Substitutions in a minibinder against a Chloroflexota nucleotidyltransferase domain-containing protein

Target sequence: MLYSGTGCAMVDLALQPRIIELEAYLPRLRAYLRRPEISLAYLYGSYAKGRPWLHSDVDIAVLLTEEIEEREYFDYRLRYIGGIAHLLHFDDVDVQVLNGASVEFQYQVIAGGRVLFVQQEAIRVRFETQVMLAYFDLKPILDEYYRHLFRRIKEGKFSARLPGYIAQAKAAAGRSRSVGRLSGTQS

Starting binder sequence: MSEEDKRNIRRLVEKTEKAYPLFIEIGIKEYRKAGYSPEEARKLAEETVSEFLEVFMRVAKRAKKFL

Here is the predicted structure of the unmutated complex.
Amino acid sequence: MLYSGTGCAMVDLALQPRIIELEAYLPRLRAYLRRPEISLAYLYGSYAKGRPWLHSDVDIAVLLTEEIEEREYFDYRLRYIGGIAHLLHFDDVDVQVLNGASVEFQYQVIAGGRVLFVQQEAIRVRFETQVMLAYFDLKPILDEYYRHLFRRIKEGKFSARLPGYIAQAKAAAGRSRSVGRLSGTQS
Amino acid sequence: MSEEDKRNIRRLVEKTEKAYPLFIEIGIKEYRKAGYSPEEARKLAEETVSEFLEVFMRVAKRAKKFL
């Protein structure tokens, strides 16, 4: 039995997810993404963070040129999903189109993603600048800053117990990483 | 880079640069309320703002090369 001591059916074993060694495929992935209709492409999600898990997709986001109409985006997504899954020999692939996506999603990709391909660096700069300006205008950024600030203060008090725990508080000052990255993806 | 693109870059830089000292001042005030010394409050506020504005500062730094 493929499952030593498990009651799981053969179908479950055949469907178990795996982690792909994506770095080995990056040259081929970059070559595939070097297409005239792709202005910019990112890897994002858990693979971009270097912390994939057994259920993780390879997440790709593409910015298409203006010549591509919105009604074509779904067909391009399906084409890229199929082509990338084939070249990776890995079925858990997702592709999203950045054109017309929410500012929150675009911000998420910029914040946590890695650029895989860009036609010209000026295109990336234009896109990212526009997204950051739009994100600034759409979010009550001051309210989000207060939430971040109070989270840090609360965690410091819990860990350090002021004032009797000043030495521990100073050692825990490195806990700035406990806040993590800014994520603007909310609906 | 078009002139519109450069104006957008300058806008992003300006907004980010204006936010930084404002958020520092707020952070110092709140850390002081939480019991930290003035020196500790400033250090913690600087760390907090740098974390919070990281994406903005990173994008702005890259974009400045095109001005």

All structures and binding effects described here are inferred by computation, and none has been observed in an experiment.

1. What happens when the starting binder, the first incumbent, takes Arg11 to Tyr, Glu30 to Phe and Val55 to Leu? The variant ranks far lower. In the incumbent's first helix, Arg11 rests on target Leu133, and Glu30 on target Tyr146, Leu149 and Phe150. In its second helix, Val55 fits against target Tyr107, Ala111 and Met132. Larger side chains may crowd these sites, but the variant cannot be placed reliably, so its contacts offer no explanation.

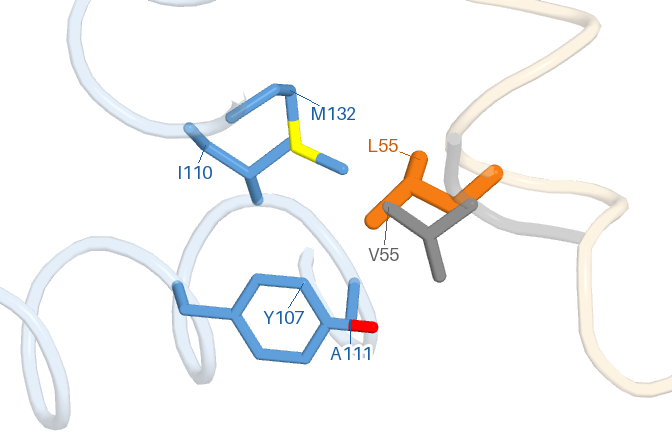
Binder Val55 to Leu near target Tyr107, Ala111 and Met132, with the old side chain gray, the new one orange and target residues blue. Throughout, dashed lines are the polar contacts of just the one model drawn; the description keeps to bonds found in a majority of the models.

2. How does the binder fare with Lys15 to Arg and Glu51 to Arg? The pair is predicted to weaken binding. Arg15 keeps the lysine's contacts with target Leu133 and Phe136 and adds a salt bridge to Asp137. Binder Glu51, however, loses its hydrogen bond to target His148 and its salt bridge to Arg152, and its replacement sets one positive charge beside another. That repulsion plausibly outweighs the new bridge.

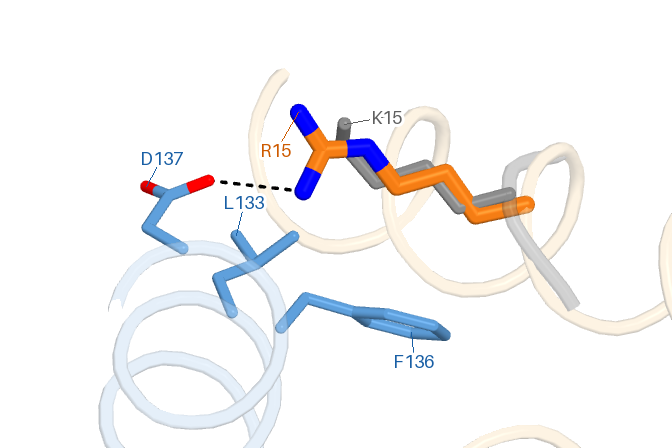
Binder Lys15 to Arg beside target Leu133, Phe136 and Asp137.

3. What follows from Phe23 to Met, Gly27 to Val and Glu30 to Asp, all in the first helix? The design ranks worse. Its pose shifts, and Met23 meets target Ile141 and Leu142 but lacks the phenylalanine's contact and backbone hydrogen bond with Tyr145. Val27 now presses on that tyrosine, which glycine only grazes. The shorter Asp30 hydrogen-bonds to target Tyr145 and Tyr146 but no longer reaches Leu149 or Phe150. The new polar contacts may not repay the disturbed packing.

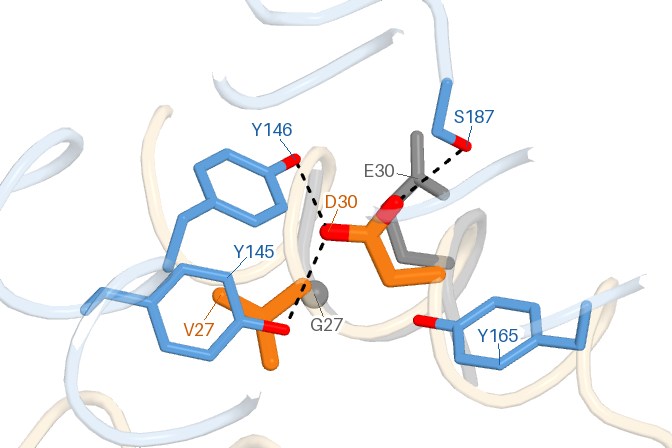
Binder Glu30 to Asp and Gly27 to Val near target Tyr145 and Tyr146, with the old binder overlaid on the new pose.

4. Where do Leu12 to Gln and Tyr31 to Trp leave the design? It ranks far lower. Gln12 still touches target Thr129, Met132 and Leu133, but brings a polar amide to a largely nonpolar patch. Trp31 extends the tyrosine's contacts with target Leu149 and Ile153 to Tyr146 and Phe150, while losing the hydrogen bond to Arg152. The binder shifts, and its Phe23 and Ile26 leave target Tyr145. Either substitution could be responsible.

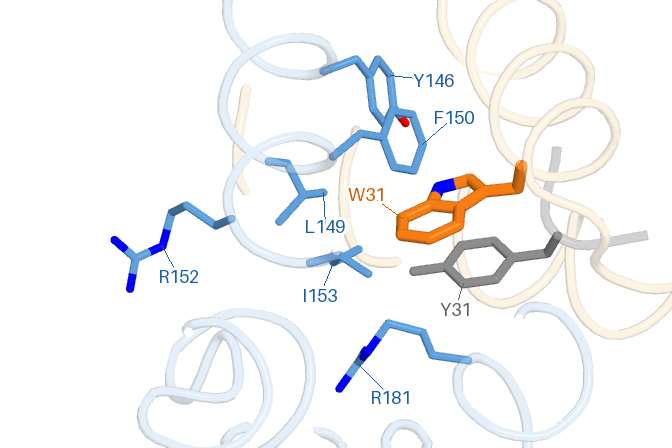
Binder Tyr31 to Trp among target Tyr146, Leu149, Phe150, Arg152 and Ile153.

5. What is the effect of Thr16 to Val in the first helix and Glu40 to Gln in the second? This variant ranks higher and becomes the incumbent. Neither side chain at binder position 16 holds a consistent contact with the target, and position 40 merely loses a faint brush with target Lys170. The contacts do not explain the gain.

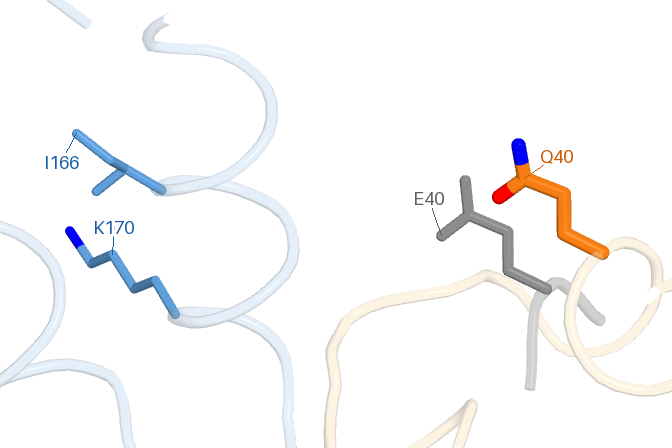
Binder Glu40 to Gln, shown with target Ile166 and Lys170.

6. How does the second helix respond to Glu51 to Arg, Arg58 to Glu and Ala63 to Val? Predicted binding weakens. Arg51 again gives up target His148 and faces Arg152 with a like charge. Glu58 lacks the arginine's hydrogen bond to the backbone of target Ala111, though it also removes a positive charge near Arg124. Val63 gains packing against target Val125, while binder Arg62 switches its salt bridge from Glu121 to Glu128. The charge reversal at 51, shared with step 2, is a likely contributor.

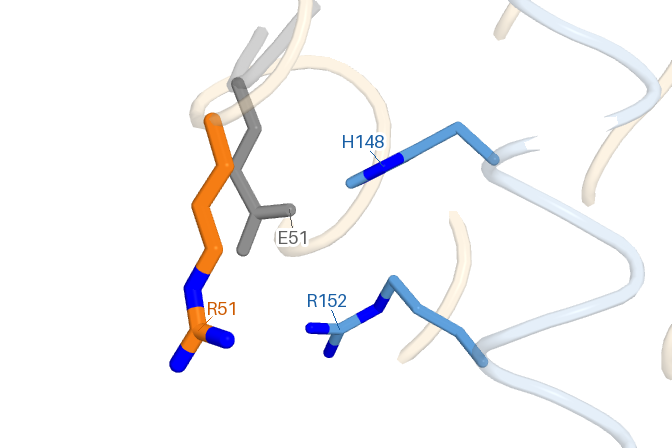
Binder Glu51 to Arg beside target His148 and Arg152.

7. What comes of Phe23 to Leu, Val49 to Ala and Phe56 to Pro? The result ranks worse than the incumbent. Leu23 stays on target Tyr145 but leaves Leu142, and Ala49 only skims the tyrosine that valine lies against. Binder Phe56 nestles among target Tyr107, Met132, Tyr135, Phe136 and Ile141, whereas proline reaches only Met132 and Phe136. Proline also tends to disrupt helices, making it the leading suspect.

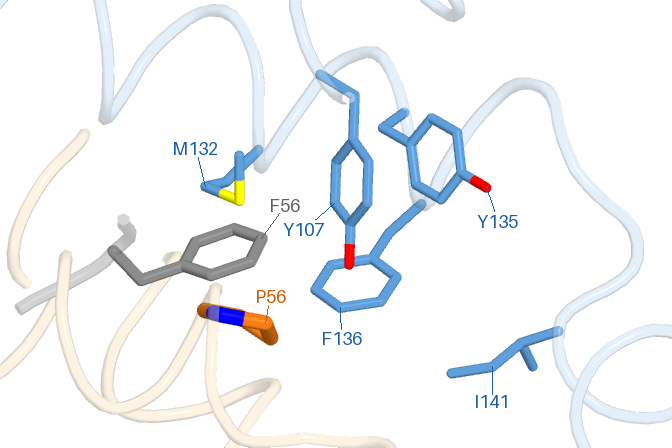
Binder Phe56 to Pro amid target Tyr107, Met132, Tyr135, Phe136 and Ile141.

8. How do Ile26 to Met, Ala34 to Val and Val59 to Phe compare with the incumbent? They rank lower. Each reaches more of the target: Met26 adds Leu142 to Tyr145 and Tyr146, Val34 settles against Ile153 and Lys157, and Phe59 adds Ile110 to Glu128 and Met132. Meanwhile, binder Ile9 loses target Val125, Arg58 loses its hydrogen bond to Ala111, and Arg62 comes off Arg124. The added bulk may lever existing contacts apart.

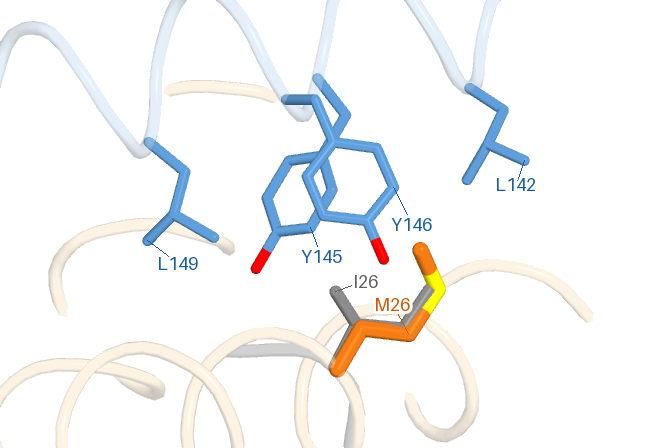
Binder Ile26 to Met near target Leu142, Tyr145, Tyr146 and Leu149.

9. What do Glu30 to Met, Glu51 to Ile and Phe56 to Thr do together? They are predicted to weaken binding greatly. Met30 keeps target Leu149 and Phe150 and also touches Tyr146. Ile51 can form neither the hydrogen bond to target His148 nor the salt bridge to Arg152, and the small Thr56 all but vacates the phenylalanine's pocket, just grazing Met132. Losing a polar anchor and a hydrophobic one at once probably accounts for the drop.

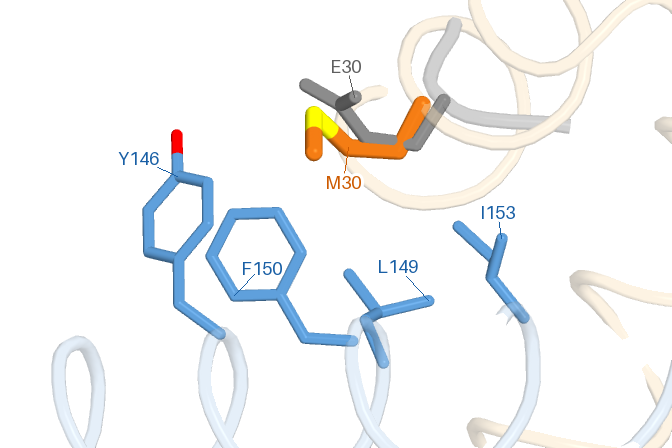
Binder Glu30 to Met beside target Tyr146, Leu149, Phe150 and Ile153.

10. What happens at the binder's ends with Met1 to Phe and Phe66 to Arg? The variant ranks far worse. Phe1, in the opening loop, covers target Ala122 and Val125 as methionine does. Arg66, late in the second helix, keeps target Glu121 and Val125 but loses Ala122 and forms no salt bridge. A charged group may suit this small nonpolar patch poorly, although such a modest contact change hardly explains so large a fall.

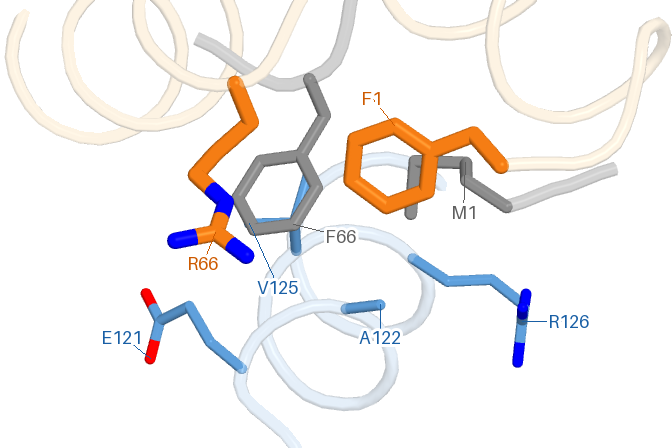
Binder Phe66 to Arg and Met1 to Phe around target Glu121, Ala122, Val125 and Arg126.

11. What is the outcome of Leu12 to Glu, Arg32 to Met and Arg62 to Gln? The design ranks far lower. No dependable binding arrangement emerges, so only the incumbent's contacts offer clues. Glu12 would bring a charge to target Thr129, Met132 and Leu133, and the neutral Gln62 cannot keep the salt bridge to target Glu121. Both look costlier than replacing binder Arg32, which has no lasting contact with the target.

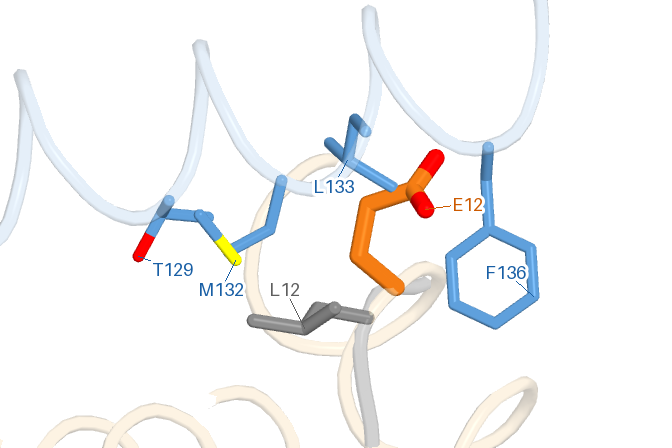
Binder Leu12 to Glu near target Thr129, Met132, Leu133 and Phe136, with the variant overlaid on the earlier pose.

12. How do Glu47 to Lys and Ala63 to Ile affect the interface? Predicted binding becomes much weaker. Lys47 loses the glutamate's salt bridge to target Arg152, and binder Tyr31 and Thr48 lose their hydrogen bonds to that same arginine. Ile63 gains target Val125, and binder Arg62 picks up a bridge to Glu128. The pattern suggests that Glu47 holds target Arg152 in a wider polar network, though the added bulk at 63 may also cost something.

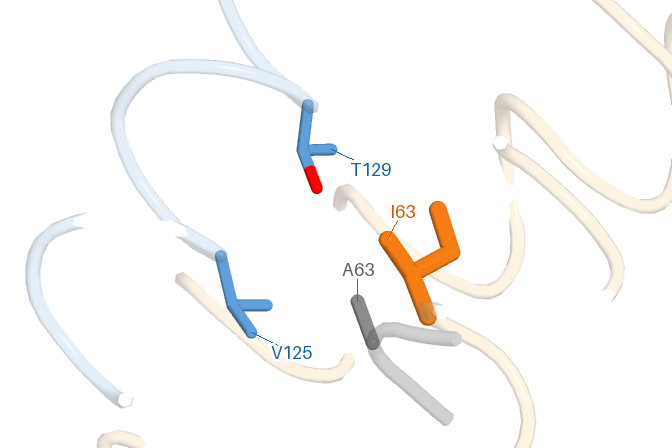
Binder Ala63 to Ile beside target Val125 and Thr129.

13. Where does the design stand with Leu12 to Met and Arg62 to Trp? It ranks far worse. Met12 retains target Thr129 and Leu133 but loses Met132. Trp62 still lies against target Arg124 and Val125 but cannot pair with Glu121, and binder Phe66 slips off Ala122. A new hydrogen bond from binder Arg58 to the backbone of target Ile110 apparently falls short of compensating. Leucine's shape and arginine's charge may both matter, but they are not tested separately.

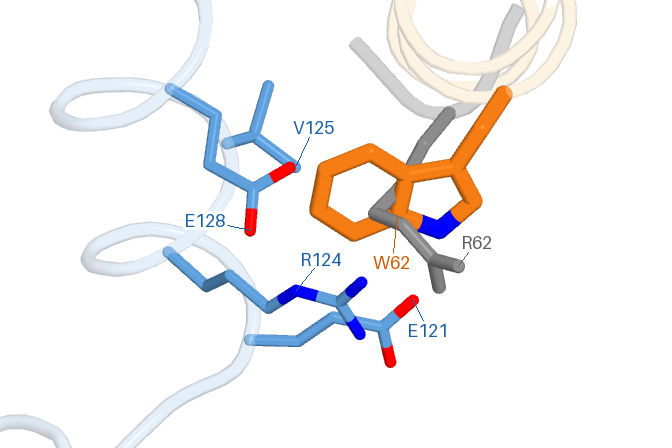
Binder Arg62 to Trp among target Glu121, Arg124, Val125 and Glu128.

14. What results from Leu22 to Gln and Thr48 to Ser? The pair is predicted to strengthen binding, and both substitutions pass into the new incumbent. Binder position 22 has no regular target partner before or after. Ser48 stays against target Arg152, gives up the threonine's hydrogen bond to it and its contact with Leu149, and gains a backbone hydrogen bond with His148. The smaller side chain may ease the fit, or glutamine may suit its place in the first helix better. The contacts cannot decide.

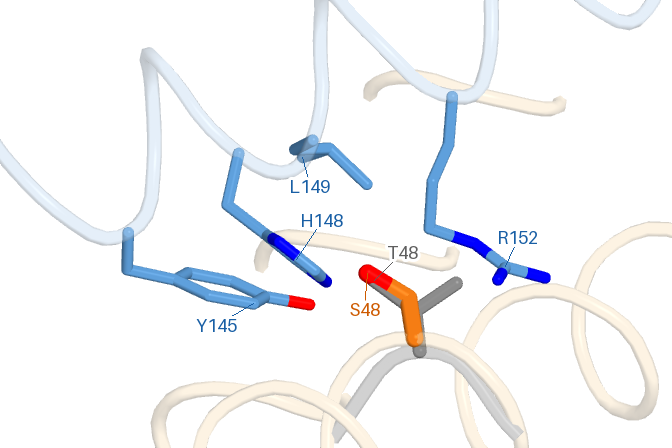
Binder Thr48 to Ser near target Tyr145, His148, Leu149 and Arg152.

15. How does the incumbent change with Ala19 to Leu, Phe23 to Leu and Val49 to Ala? The variant ranks better and takes over. Leu19 reaches the hydrophobic target residues Phe136 and Ile141, where alanine makes no lasting contact. Leu23 keeps its packing against target Tyr145 but loses Ile141, Leu142 and the backbone hydrogen bond. Ala49 trades side-chain packing on Tyr145 for a backbone hydrogen bond with it. Leu19 is a plausible source of the gain, and the success of Leu23 and Ala49 in this company adds to the suspicion of proline in step 7.

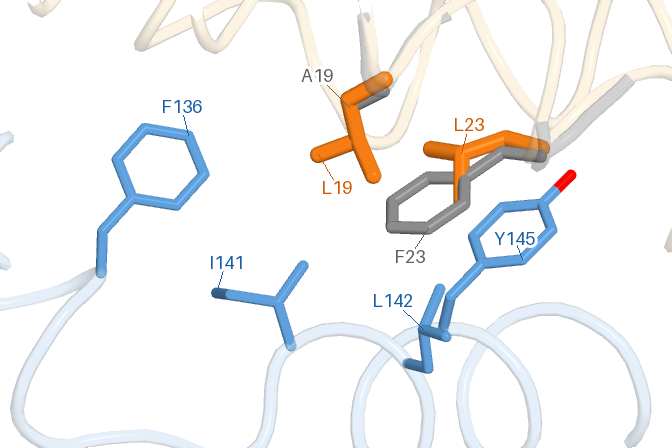
Binder Phe23 to Leu and Ala19 to Leu beside target Phe136, Ile141, Leu142 and Tyr145.

16. What happens when Leu23 to Phe and Ser48 to Thr restore the starting residues there? The ranking is essentially unchanged, and the incumbent stays. Phe23 regains target Ile141 and the backbone hydrogen bond to Tyr145. Thr48 recovers target Leu149 and the hydrogen bond to Arg152, in place of the serine's bonds to Tyr145 and His148, while binder Ala49 loses its bond to Tyr145. Unless the effects cancel, the gains in steps 14 and 15 probably owe more to the other substitutions.

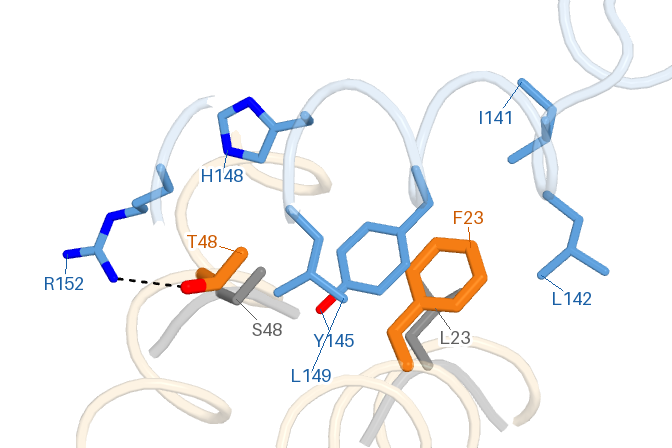
Binder Ser48 to Thr and Leu23 to Phe near target Ile141, Tyr145, His148, Leu149 and Arg152.

17. What is the consequence of Asp5 to Ser and Leu23 to Arg? The design ranks much lower. Ser5, early in the first helix, forfeits the salt bridge to target Arg126. Arg23 adds target Leu142 and a backbone hydrogen bond to Tyr145, but carries a charge into hydrophobic surroundings. Binder Leu12 also loses target Phe136, Ser48 leaves Arg152, and Ala49 loses its bond to Tyr145. Both the missing bridge and the new charge could contribute.

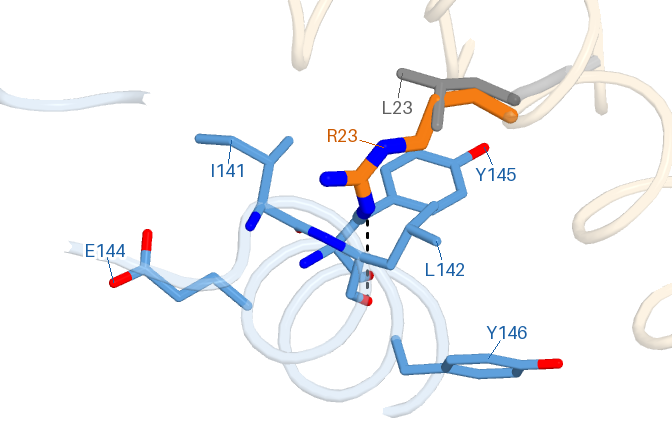
Binder Leu23 to Arg among target Ile141, Leu142, Glu144, Tyr145 and Tyr146.

18. How does the binder fare with Asn8 to Tyr, Glu47 to Ala and Phe56 to Leu? The set is predicted to weaken binding sharply. Tyr8 rests on target Leu133 as asparagine does, but Ala47 drops the salt bridge to Arg152, and Leu56 keeps Met132 and Phe136 while losing Tyr107 and Tyr135. Binder Lys15 swaps target Leu133 and Phe136 for a bridge to Asp137. As in steps 7, 9 and 12, losing Phe56 or Glu47 is a likely cause.

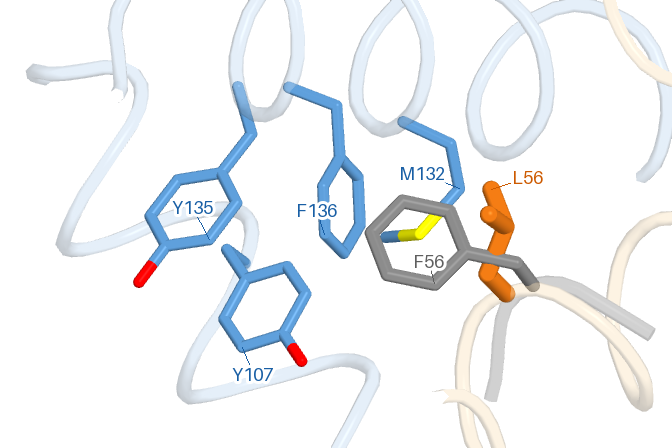
Binder Phe56 to Leu amid target Tyr107, Met132, Tyr135 and Phe136.

The best design is the incumbent from step 15. It carries Thr16 to Val, Ala19 to Leu, Leu22 to Gln, Phe23 to Leu, Glu40 to Gln, Thr48 to Ser and Val49 to Ala, and it ranks far higher than the start, with a confidently predicted interface.

Final binder sequence: MSEEDKRNIRRLVEKVEKLYPQLIEIGIKEYRKAGYSPEQARKLAEESASEFLEVFMRVAKRAKKFL

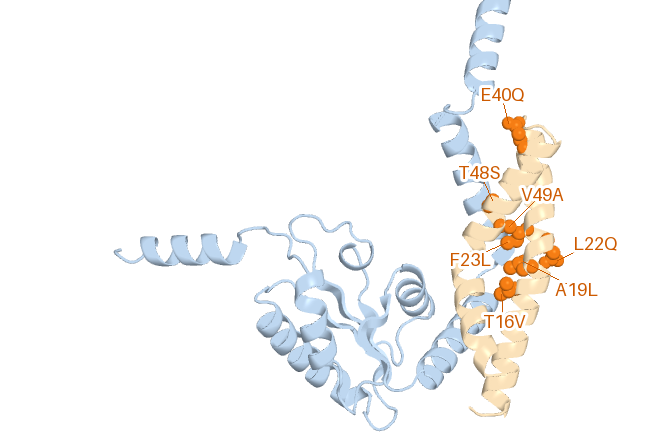
The whole final complex, with the target pale blue, the binder pale orange and the side chains that differ from the start as orange spheres.

What does this target want from a binder? The predictions favor close hydrophobic packing on its helices, flanked by matched charges, though every inference comes from grouped substitutions. The core calls for an aromatic ring at binder position 56, against target Tyr107, Met132, Tyr135 and Phe136, and for leucine at 12, against Met132 and Leu133. Leucine at 19 extends this packing to target Phe136 and Ile141. Around target Tyr145, leucine or phenylalanine at 23 and serine or threonine at 48 both appear acceptable. Binder Phe52, never varied, lies against the same tyrosine, and Phe66 covers target Ala122 and Val125.

At the edges, the predictions favor glutamates at binder positions 47 and 51 and tyrosine at 31 for target Arg152, aspartate at 5 for target Arg126, and arginine at 62 for target Glu121. They disfavor removing or reversing those charges, shrinking Phe56, placing charged side chains at 12, 23 or 66, and adding bulk simply to touch more of the target.